Mutations in an antibody Fv modelled against an actinomycete FHA domain-containing protein

The target was an FHA domain-containing protein from Actinomycetes, possibly a single domain of it, with the sequence: MTGLSGLRPTGELLRSDRYFKVGQYSVGHRRLLLRSPRDTPQATRVEVHFACVELMLLRPSSQGLVVRSTTDGESRTVLHEHGIEPQEGQYVFALADDLSMGFVISAPPQRHEDESGVDDPSWFGHMVGTR

The starting antibody Fv had the sequences: VH: EVQLVESGGGLVQPGGSLRLSCAASGFYFNWDPIHWVRQAPGKGLEWVASIYPAAGMTSYADSVKGRFTISADTSKNTAYLQMNSLRAEDTAVYYCARAQNVFYTDSGNGYLDYWGQGTLVTVSS VL: DIQMTQSPSSLSASVGDRVTITCRASQSVSSSSLAWYQQKPGKAPKLLIYSADKLQSGVPSRFSGSRSGTDFTLTISSLQPEDFATYYCQQQYSPNLLTFGQGTKVELK

The two are predicted to dock like this:
């Protein structure tokens, strides 16, 4: 992390009022996909993708989603409590909705927004039977 | 400011090898996919390979699969393209480009928003 | 595989003209996965339009993008001398699979 300059996001990474659900977990590269489906023809689909997942603690669905980079202190606490030694490139991300708080330990998340429907594959890779 | 600087181009004989480097600065290297795109003289753009450094996820165009290897050294903020078994048709300017992971504020896309200035690879006898 | 075909391959226009460039996908594709780039001689490409119709920061408002079916269009509403360049469309079908159109050269008269 040392030696970076400029555009590193810190703190809150995403705040959305959308409904999100776990769309898929794939063992290849240990990937977790959260999806907010398109709910009208004019709306979009939003996907949030975590790779190299070591821990995930979250509800299967939620109204609202906040994803946040944790502070060094928060990260150490979570890692200690769960006995995790992260690999290089893994970080603790806090997840929140209107009711609860969770975490994902992973590579930094990726986000994509498109016009895809319920039967279309994920932008992050083919997922059989996605809804 | 975001910068990408390619190096390592040059003249090489068919069947030879070169390693290109893409030195990155001004952004969090692990967060953003890096792509190599080439342009043969007088021709259009052709995507070559990509890597998401934090996850080690890579992909390759069919034209280079098995001959080229993309990699990254996160301690040096540098991506590499190892090119083996080079052919005359690999002659091109090679660009590296960033696909910003716009997770936090802007519209989400993986489009190539910053490009280096390119490095020329010439494969000829 | 999805192929992107641009038309025209070249055109000549006067300052002030409205210029239209079309990129046709061989299959239906999402608007969110299409971008337009400008490349001037001897320079790297520059992103103009992302998600088919969204303007990249710092790009003049005379540039716009639109879609009709499998046809995506880049429009320059009033051509300026600095718009002399080659324009490429690009489709991304996943984080790791990209395809460019063959390019359109715009020359000022």

Residues are numbered sequentially along each chain. All structures were modelled, so every effect on binding is a prediction and not a measurement.

The site combined target strands carrying Leu13, Phe93 and Gln110 to Asp114 with loops carrying Arg8, Pro9, Pro108, Pro109 and Trp123. In the starting design, heavy-chain Trp31 and Phe103 packed against its largely nonpolar surface around Leu13 and the prolines, while the light chain met the target's Asp114, Glu115, Trp123 and Phe124.

(1) Following heavy-chain F27T and Y28R, the complex showed greatly impaired predicted binding. In CDR-H1, Phe27 had grazed the target's Leu4, and Tyr28 had packed against the target's Arg8. The variant could not be placed reliably, so its contacts were unknown. Lost aromatic packing or repulsion between the arginines might have been responsible. The starting design remained the running best.

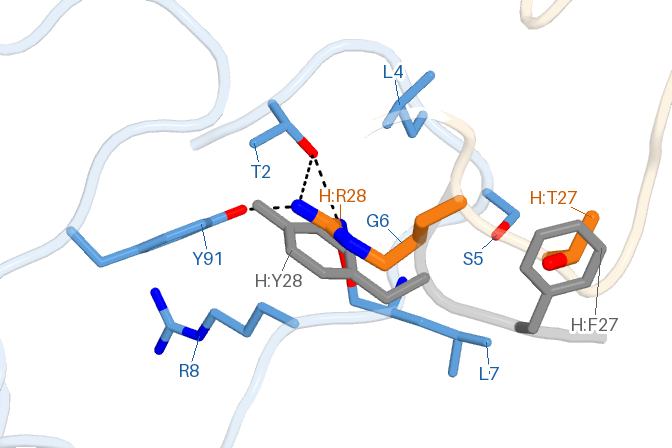
Heavy-chain F27T and Y28R near the target's Leu4, Leu7 and Arg8, with old side chains gray, new ones orange and target residues blue. Only one of the repeated predictions is pictured each time, with dashes for its possible hydrogen bonds; the text counts only contacts that most of the models share.

(2) Heavy-chain Y52F appeared to improve modelled binding. In CDR-H2, Tyr52 had hydrogen-bonded to the backbone of the target's Pro108 and packed on Gln110. Phenylalanine gave up that bond and packed on both residues, while heavy-chain Met57 lost contact with the target's Arg31. The hydroxyl may not have repaid the cost of shedding water at this spot. The mutation was carried forward.

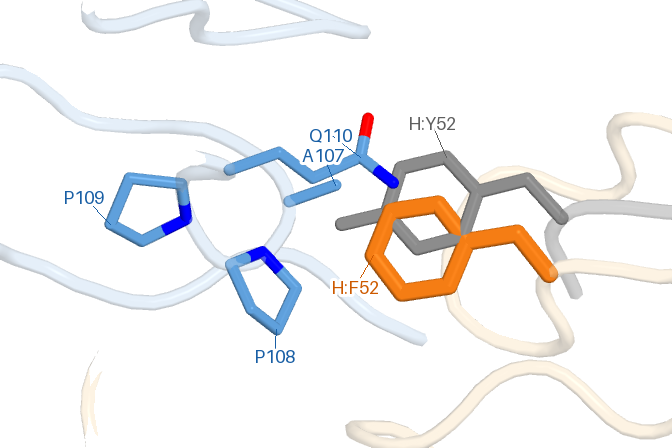
Heavy-chain Y52F beside the target's Pro108 and Gln110.

(3) By the model's reckoning, the heavy-chain T58Y variant was about as good a binder as the running best. Thr58, in CDR-H2, had only brushed the target's Val128. Tyrosine rested on the target's Gly129, but heavy-chain Met57 lost its packing on the target's His29. One peripheral contact seemed to have been traded for another, and the mutation was not kept.

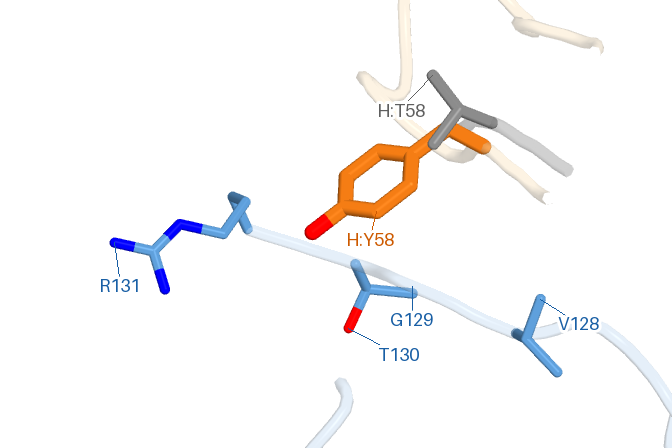
Heavy-chain T58Y near the target's Val128 and Gly129.

(4) Heavy-chain W31F with light-chain S33A had little effect on predicted binding. The smaller CDR-H1 ring kept the target's Arg8, Pro9, Phe93 and Pro108 and exchanged Leu13 for Tyr91, suggesting that either aromatic could cover this patch. Light-chain Ser33, in CDR-L1, had lightly touched the target's His112 and Trp123, and alanine touched only the latter. Neither mutation was retained.

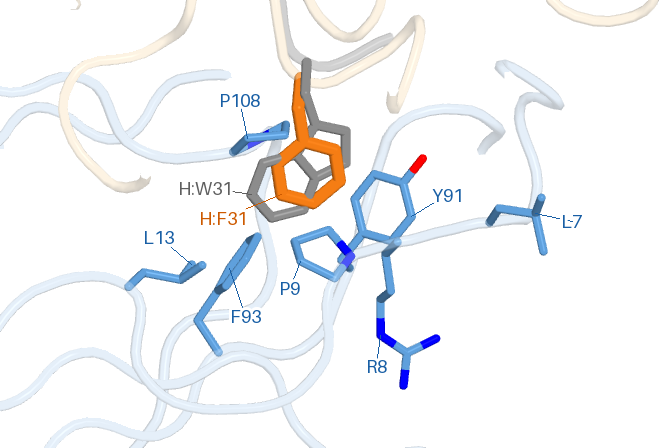
Heavy-chain W31F among the target's Arg8, Pro9, Leu13, Tyr91, Phe93 and Pro108.

(5) After heavy-chain Y28A and T58N, binding was tentatively predicted to be reduced. Tyr28 had lain across the target's Leu7, Arg8 and Pro9, whereas alanine just reached the first two. Asn58 found no stable partner, and the target's Met127 lost contact with heavy-chain Met57 and light-chain Pro95. Thinner packing could account for the decline, though the two mutations' shares were unknown. The running best stood.

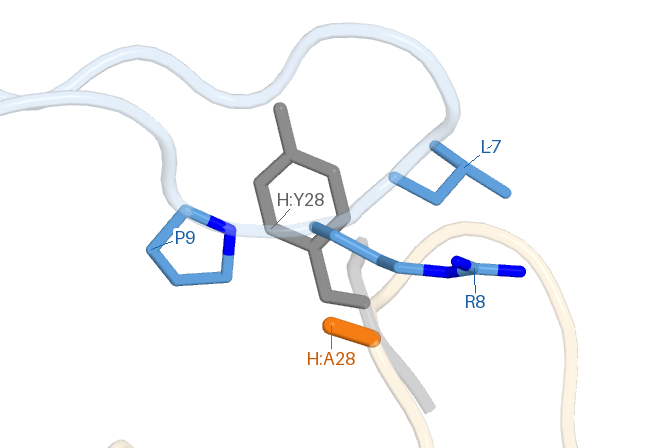
Heavy-chain Y28A beside the target's Leu7, Arg8 and Pro9.

(6) For light-chain S33Y with Q92K, the computed effect on binding was strongly unfavorable. Tyr33 packed on the target's His112 and Trp123, which serine had only skimmed. In CDR-L3, Lys92 lay against Trp123 as glutamine had, and light-chain Pro95 lost the target's Met127. The contacts did not explain so large a drop, although added bulk or a poorly compensated charge might have contributed. Both mutations were discarded.

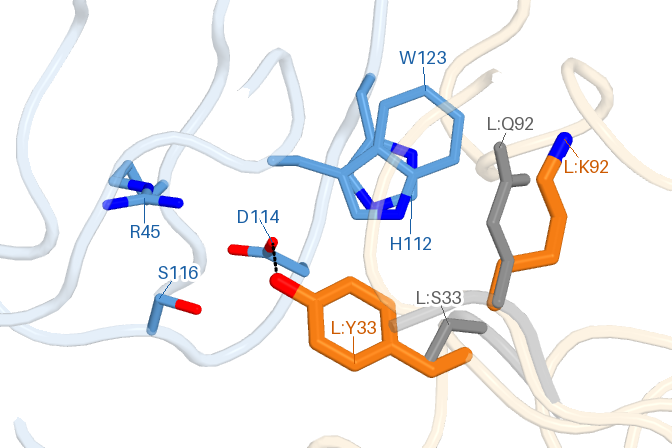
Light-chain S33Y and Q92K near the target's His112 and Trp123, with the old binder laid onto the new pose.

(7) Following heavy-chain N30D and light-chain Y93H, the complex showed improved predicted binding. Asp30, in CDR-H1, kept asparagine's hydrogen bond to the target's Tyr91, and a carboxylate may have been the stronger acceptor. His93, in CDR-L3, made the same faint contact with the target's Trp123 as tyrosine. Light-chain Ser33 now packed on Trp123, while contacts with the target's Met127 were lost. Neither mutation could be credited alone, and both entered the running best.

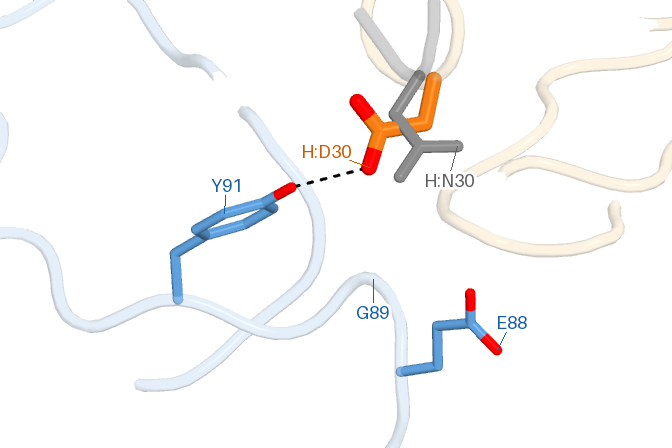
Heavy-chain N30D near the target's Glu88, Gly89 and Tyr91.

(8) Heavy-chain A54G appeared to leave modelled binding about the same. In CDR-H2, Ala54 had fitted against the target's Gly89 and Pro108, while glycine only grazed Ala107 and Pro108. Heavy-chain Trp31 gained the target's Pro109, but hydrogen bonds to the target's Glu88 and Arg111 disappeared, as did light-chain Ser33's packing on Trp123. The methyl group thus seemed dispensable, but with no gain the running best kept alanine.

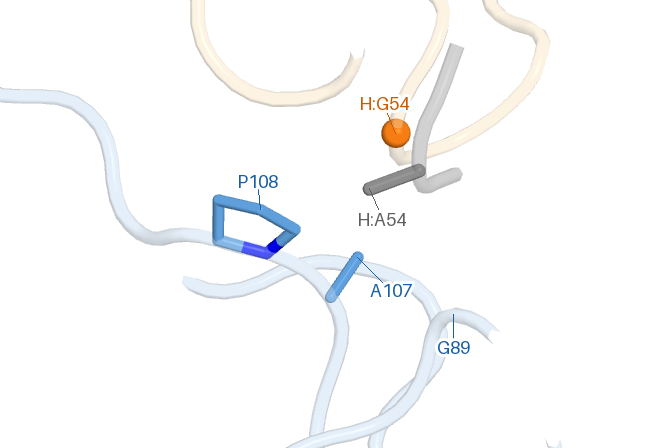
Heavy-chain A54G beside the target's Gly89, Ala107 and Pro108.

(9) By the model's reckoning, the variant with heavy-chain Y28A and F103L was a stronger binder than the running best. Phe103, in CDR-H3, had been well packed at the start but by now only brushed the target's Arg111. Leucine settled against the target's Leu13, Leu14 and Pro109 to Arg111, and its backbone hydrogen-bonded to Arg111, which lost contacts with heavy-chain Val102 and Asn109. Ala28 kept the target's Leu7 and Arg8 but gave up Leu4 and Pro9. Since Y28A had also featured in the weaker fifth design, leucine's fit was the likelier cause, though it was never tested alone. Both mutations were carried forward.

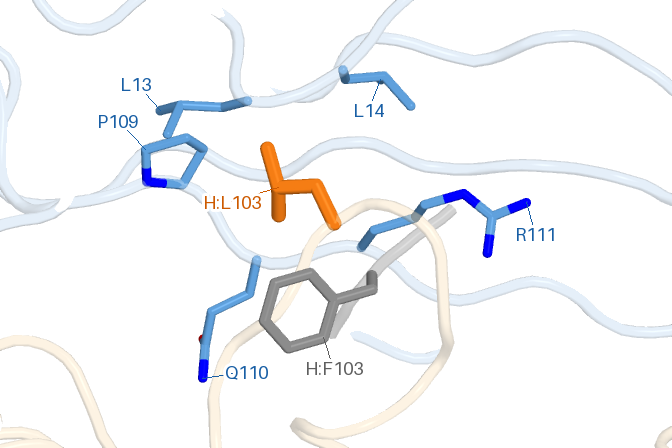
Heavy-chain F103L against the target's Leu13, Leu14, Pro109, Gln110 and Arg111.

(10) Heavy-chain F52W with D106G greatly weakened predicted binding. Tryptophan kept phenylalanine's contacts and added the target's Ala51. In CDR-H3, Asp106 had formed a salt bridge with the target's Arg111 and a hydrogen bond to the Glu113 backbone, and glycine made neither. Heavy-chain Leu103 also lost its backbone bond. These polar losses plausibly outweighed gains such as a salt bridge from heavy-chain Asp30 to the target's Arg8, though the larger ring may also have fitted poorly. The pair was dropped.

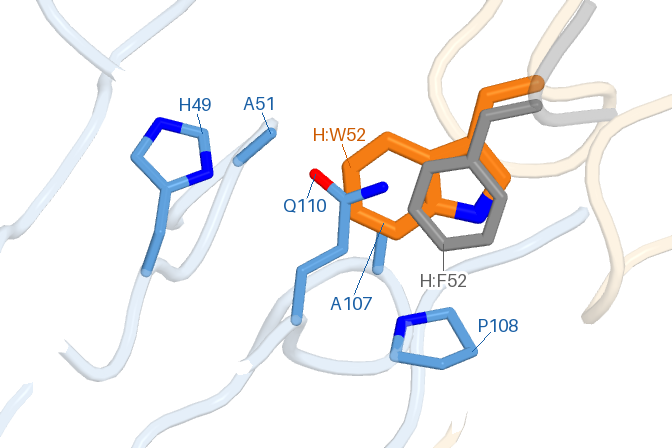
Heavy-chain F52W near the target's Ala51, Pro108 and Gln110.

(11) After heavy-chain F29H and L103I, binding was expected to be sharply reduced. Neither residue at position 29 held a contact with the target, so any effect there was probably on the shape of CDR-H1. Ile103 kept most of leucine's packing but lost the target's Gln110 and the backbone bond to Arg111. Branching nearer the main chain may have hindered that close approach. The running best was unchanged.

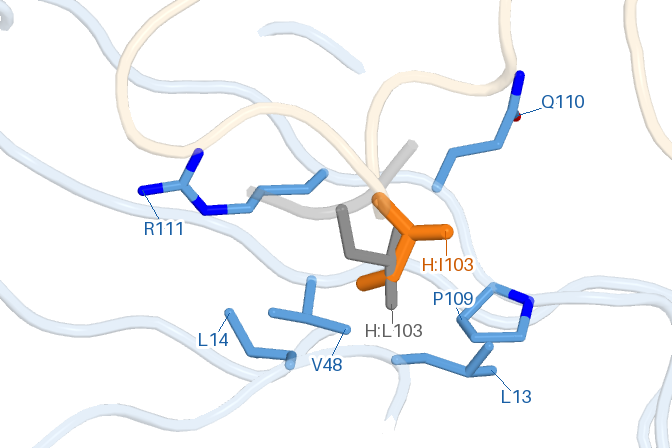
Heavy-chain L103I among the target's Leu13, Leu14, Pro109, Gln110 and Arg111.

(12) For heavy-chain F52M with N101W, the computed effect on binding was highly unfavorable. Met52 retained the target's Gln110 but lost Pro108. In CDR-H3, Trp101 hydrogen-bonded to the target's Pro109 backbone, as asparagine had, and added packing on Pro9, Leu13, Pro108 and Pro109. However, heavy-chain Trp31 lost the target's Leu13, and heavy-chain Leu103 lost its backbone bond, suggesting that the new ring crowded its neighbours. Neither mutation was adopted.

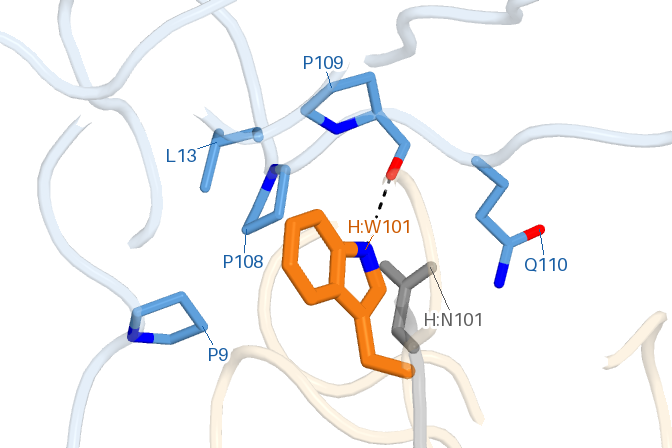
Heavy-chain N101W near the target's Pro9, Leu13, Pro108 and Pro109.

(13) Following heavy-chain F27L and N109D, the complex showed severely impaired predicted binding. Phe27 had skimmed the target's Leu4 and Leu7, and leucine reached only Leu4. In CDR-H3, Asp109 turned a faint contact with the target's His112 into packing and a hydrogen bond. Yet heavy-chain Ala28 and Ala54 lost the target's Arg8 and Gly89, respectively, and the Leu103 backbone bond vanished again. The loops may have shifted, and the design was set aside.

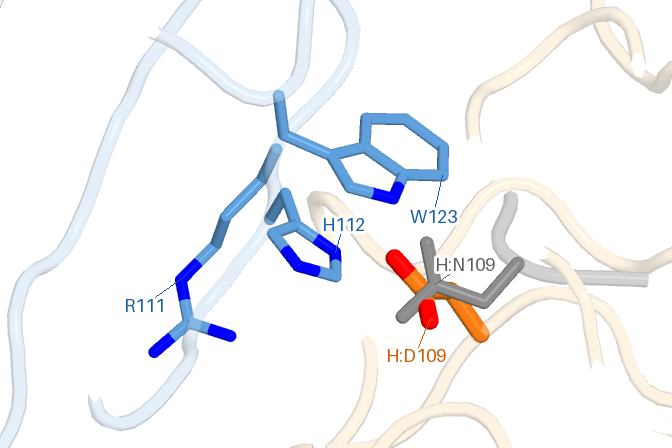
Heavy-chain N109D near the target's Arg111, His112 and Trp123.

(14) Heavy-chain A54T with Y104F appeared to impair modelled binding greatly. Thr54 kept the target's Gly89, but both it and heavy-chain Phe52 lost Pro108. In CDR-H3, Tyr104 had hydrogen-bonded to the target's Glu12 and packed on Leu13 and Leu14. Phenylalanine lacked the bond and scarcely reached the leucines, and heavy-chain Leu103 lost its backbone bond. The missing hydroxyl, the bulkier threonine or both could have been responsible. Neither was kept.

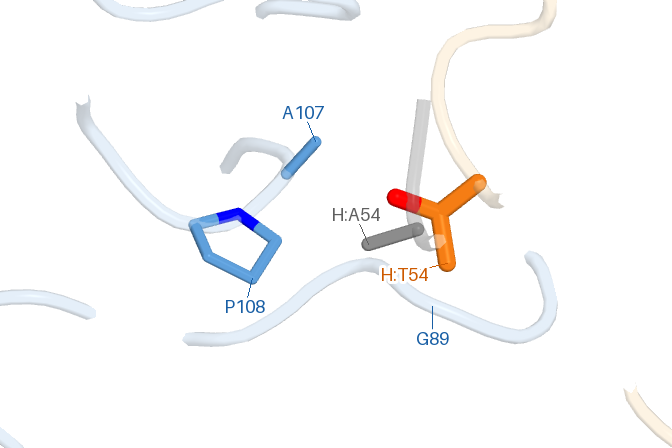
Heavy-chain A54T beside the target's Gly89, Ala107 and Pro108.

The ninth design was the best overall, carrying heavy-chain Y28A, N30D, Y52F and F103L and light-chain Y93H. Its interface was modelled with confidence, and it was predicted to bind far better than the start.

Its sequences were: VH: EVQLVESGGGLVQPGGSLRLSCAASGFAFDWDPIHWVRQAPGKGLEWVASIFPAAGMTSYADSVKGRFTISADTSKNTAYLQMNSLRAEDTAVYYCARAQNVLYTDSGNGYLDYWGQGTLVTVSS VL: DIQMTQSPSSLSASVGDRVTITCRASQSVSSSSLAWYQQKPGKAPKLLIYSADKLQSGVPSRFSGSRSGTDFTLTISSLQPEDFATYYCQQQHSPNLLTFGQGTKVELK

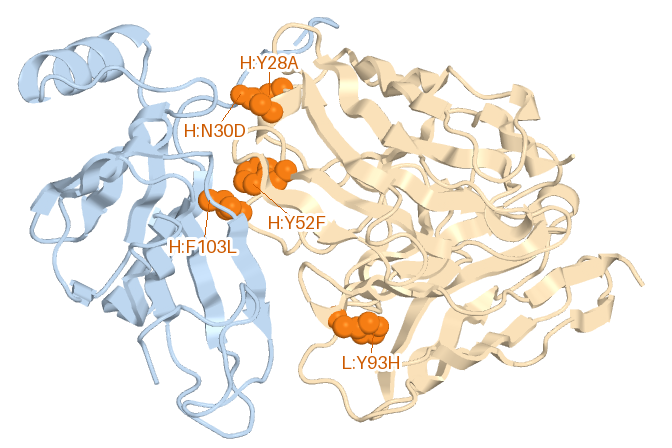
The final complex, with the target pale blue, the binder pale orange and the side chains that differ from the start shown as orange spheres.

The predictions favored a CDR-H3 fitted closely to the target's Leu13, Leu14 and Pro109 to Arg111. That meant leucine at heavy-chain 103, a compact polar residue at 101, a tyrosine at 104 to reach the target's Glu12, and an acid at 106 to pair with Arg111. The backbone bond from position 103 to Arg111 was missing from every much weaker design made from the best one, although each carried two mutations.

Around this core, the models favored an aromatic at heavy-chain 31, phenylalanine at 52, a small residue at 54 and a hydrogen-bond acceptor at 30 for the target's Tyr91. Light-chain Gln92 and Pro95 covered the target's Trp123, and framework residues, heavy-chain Thr74 and light-chain Arg67, engaged the target's Glu88 and Glu115. On the evidence of paired mutations, the predictions argued against replacing heavy-chain Phe27 or Phe29, enlarging heavy-chain 54 or 101, and adding bulk or positive charge beside the target's Trp123. New contacts were of little predicted value when they came at the expense of those already in place.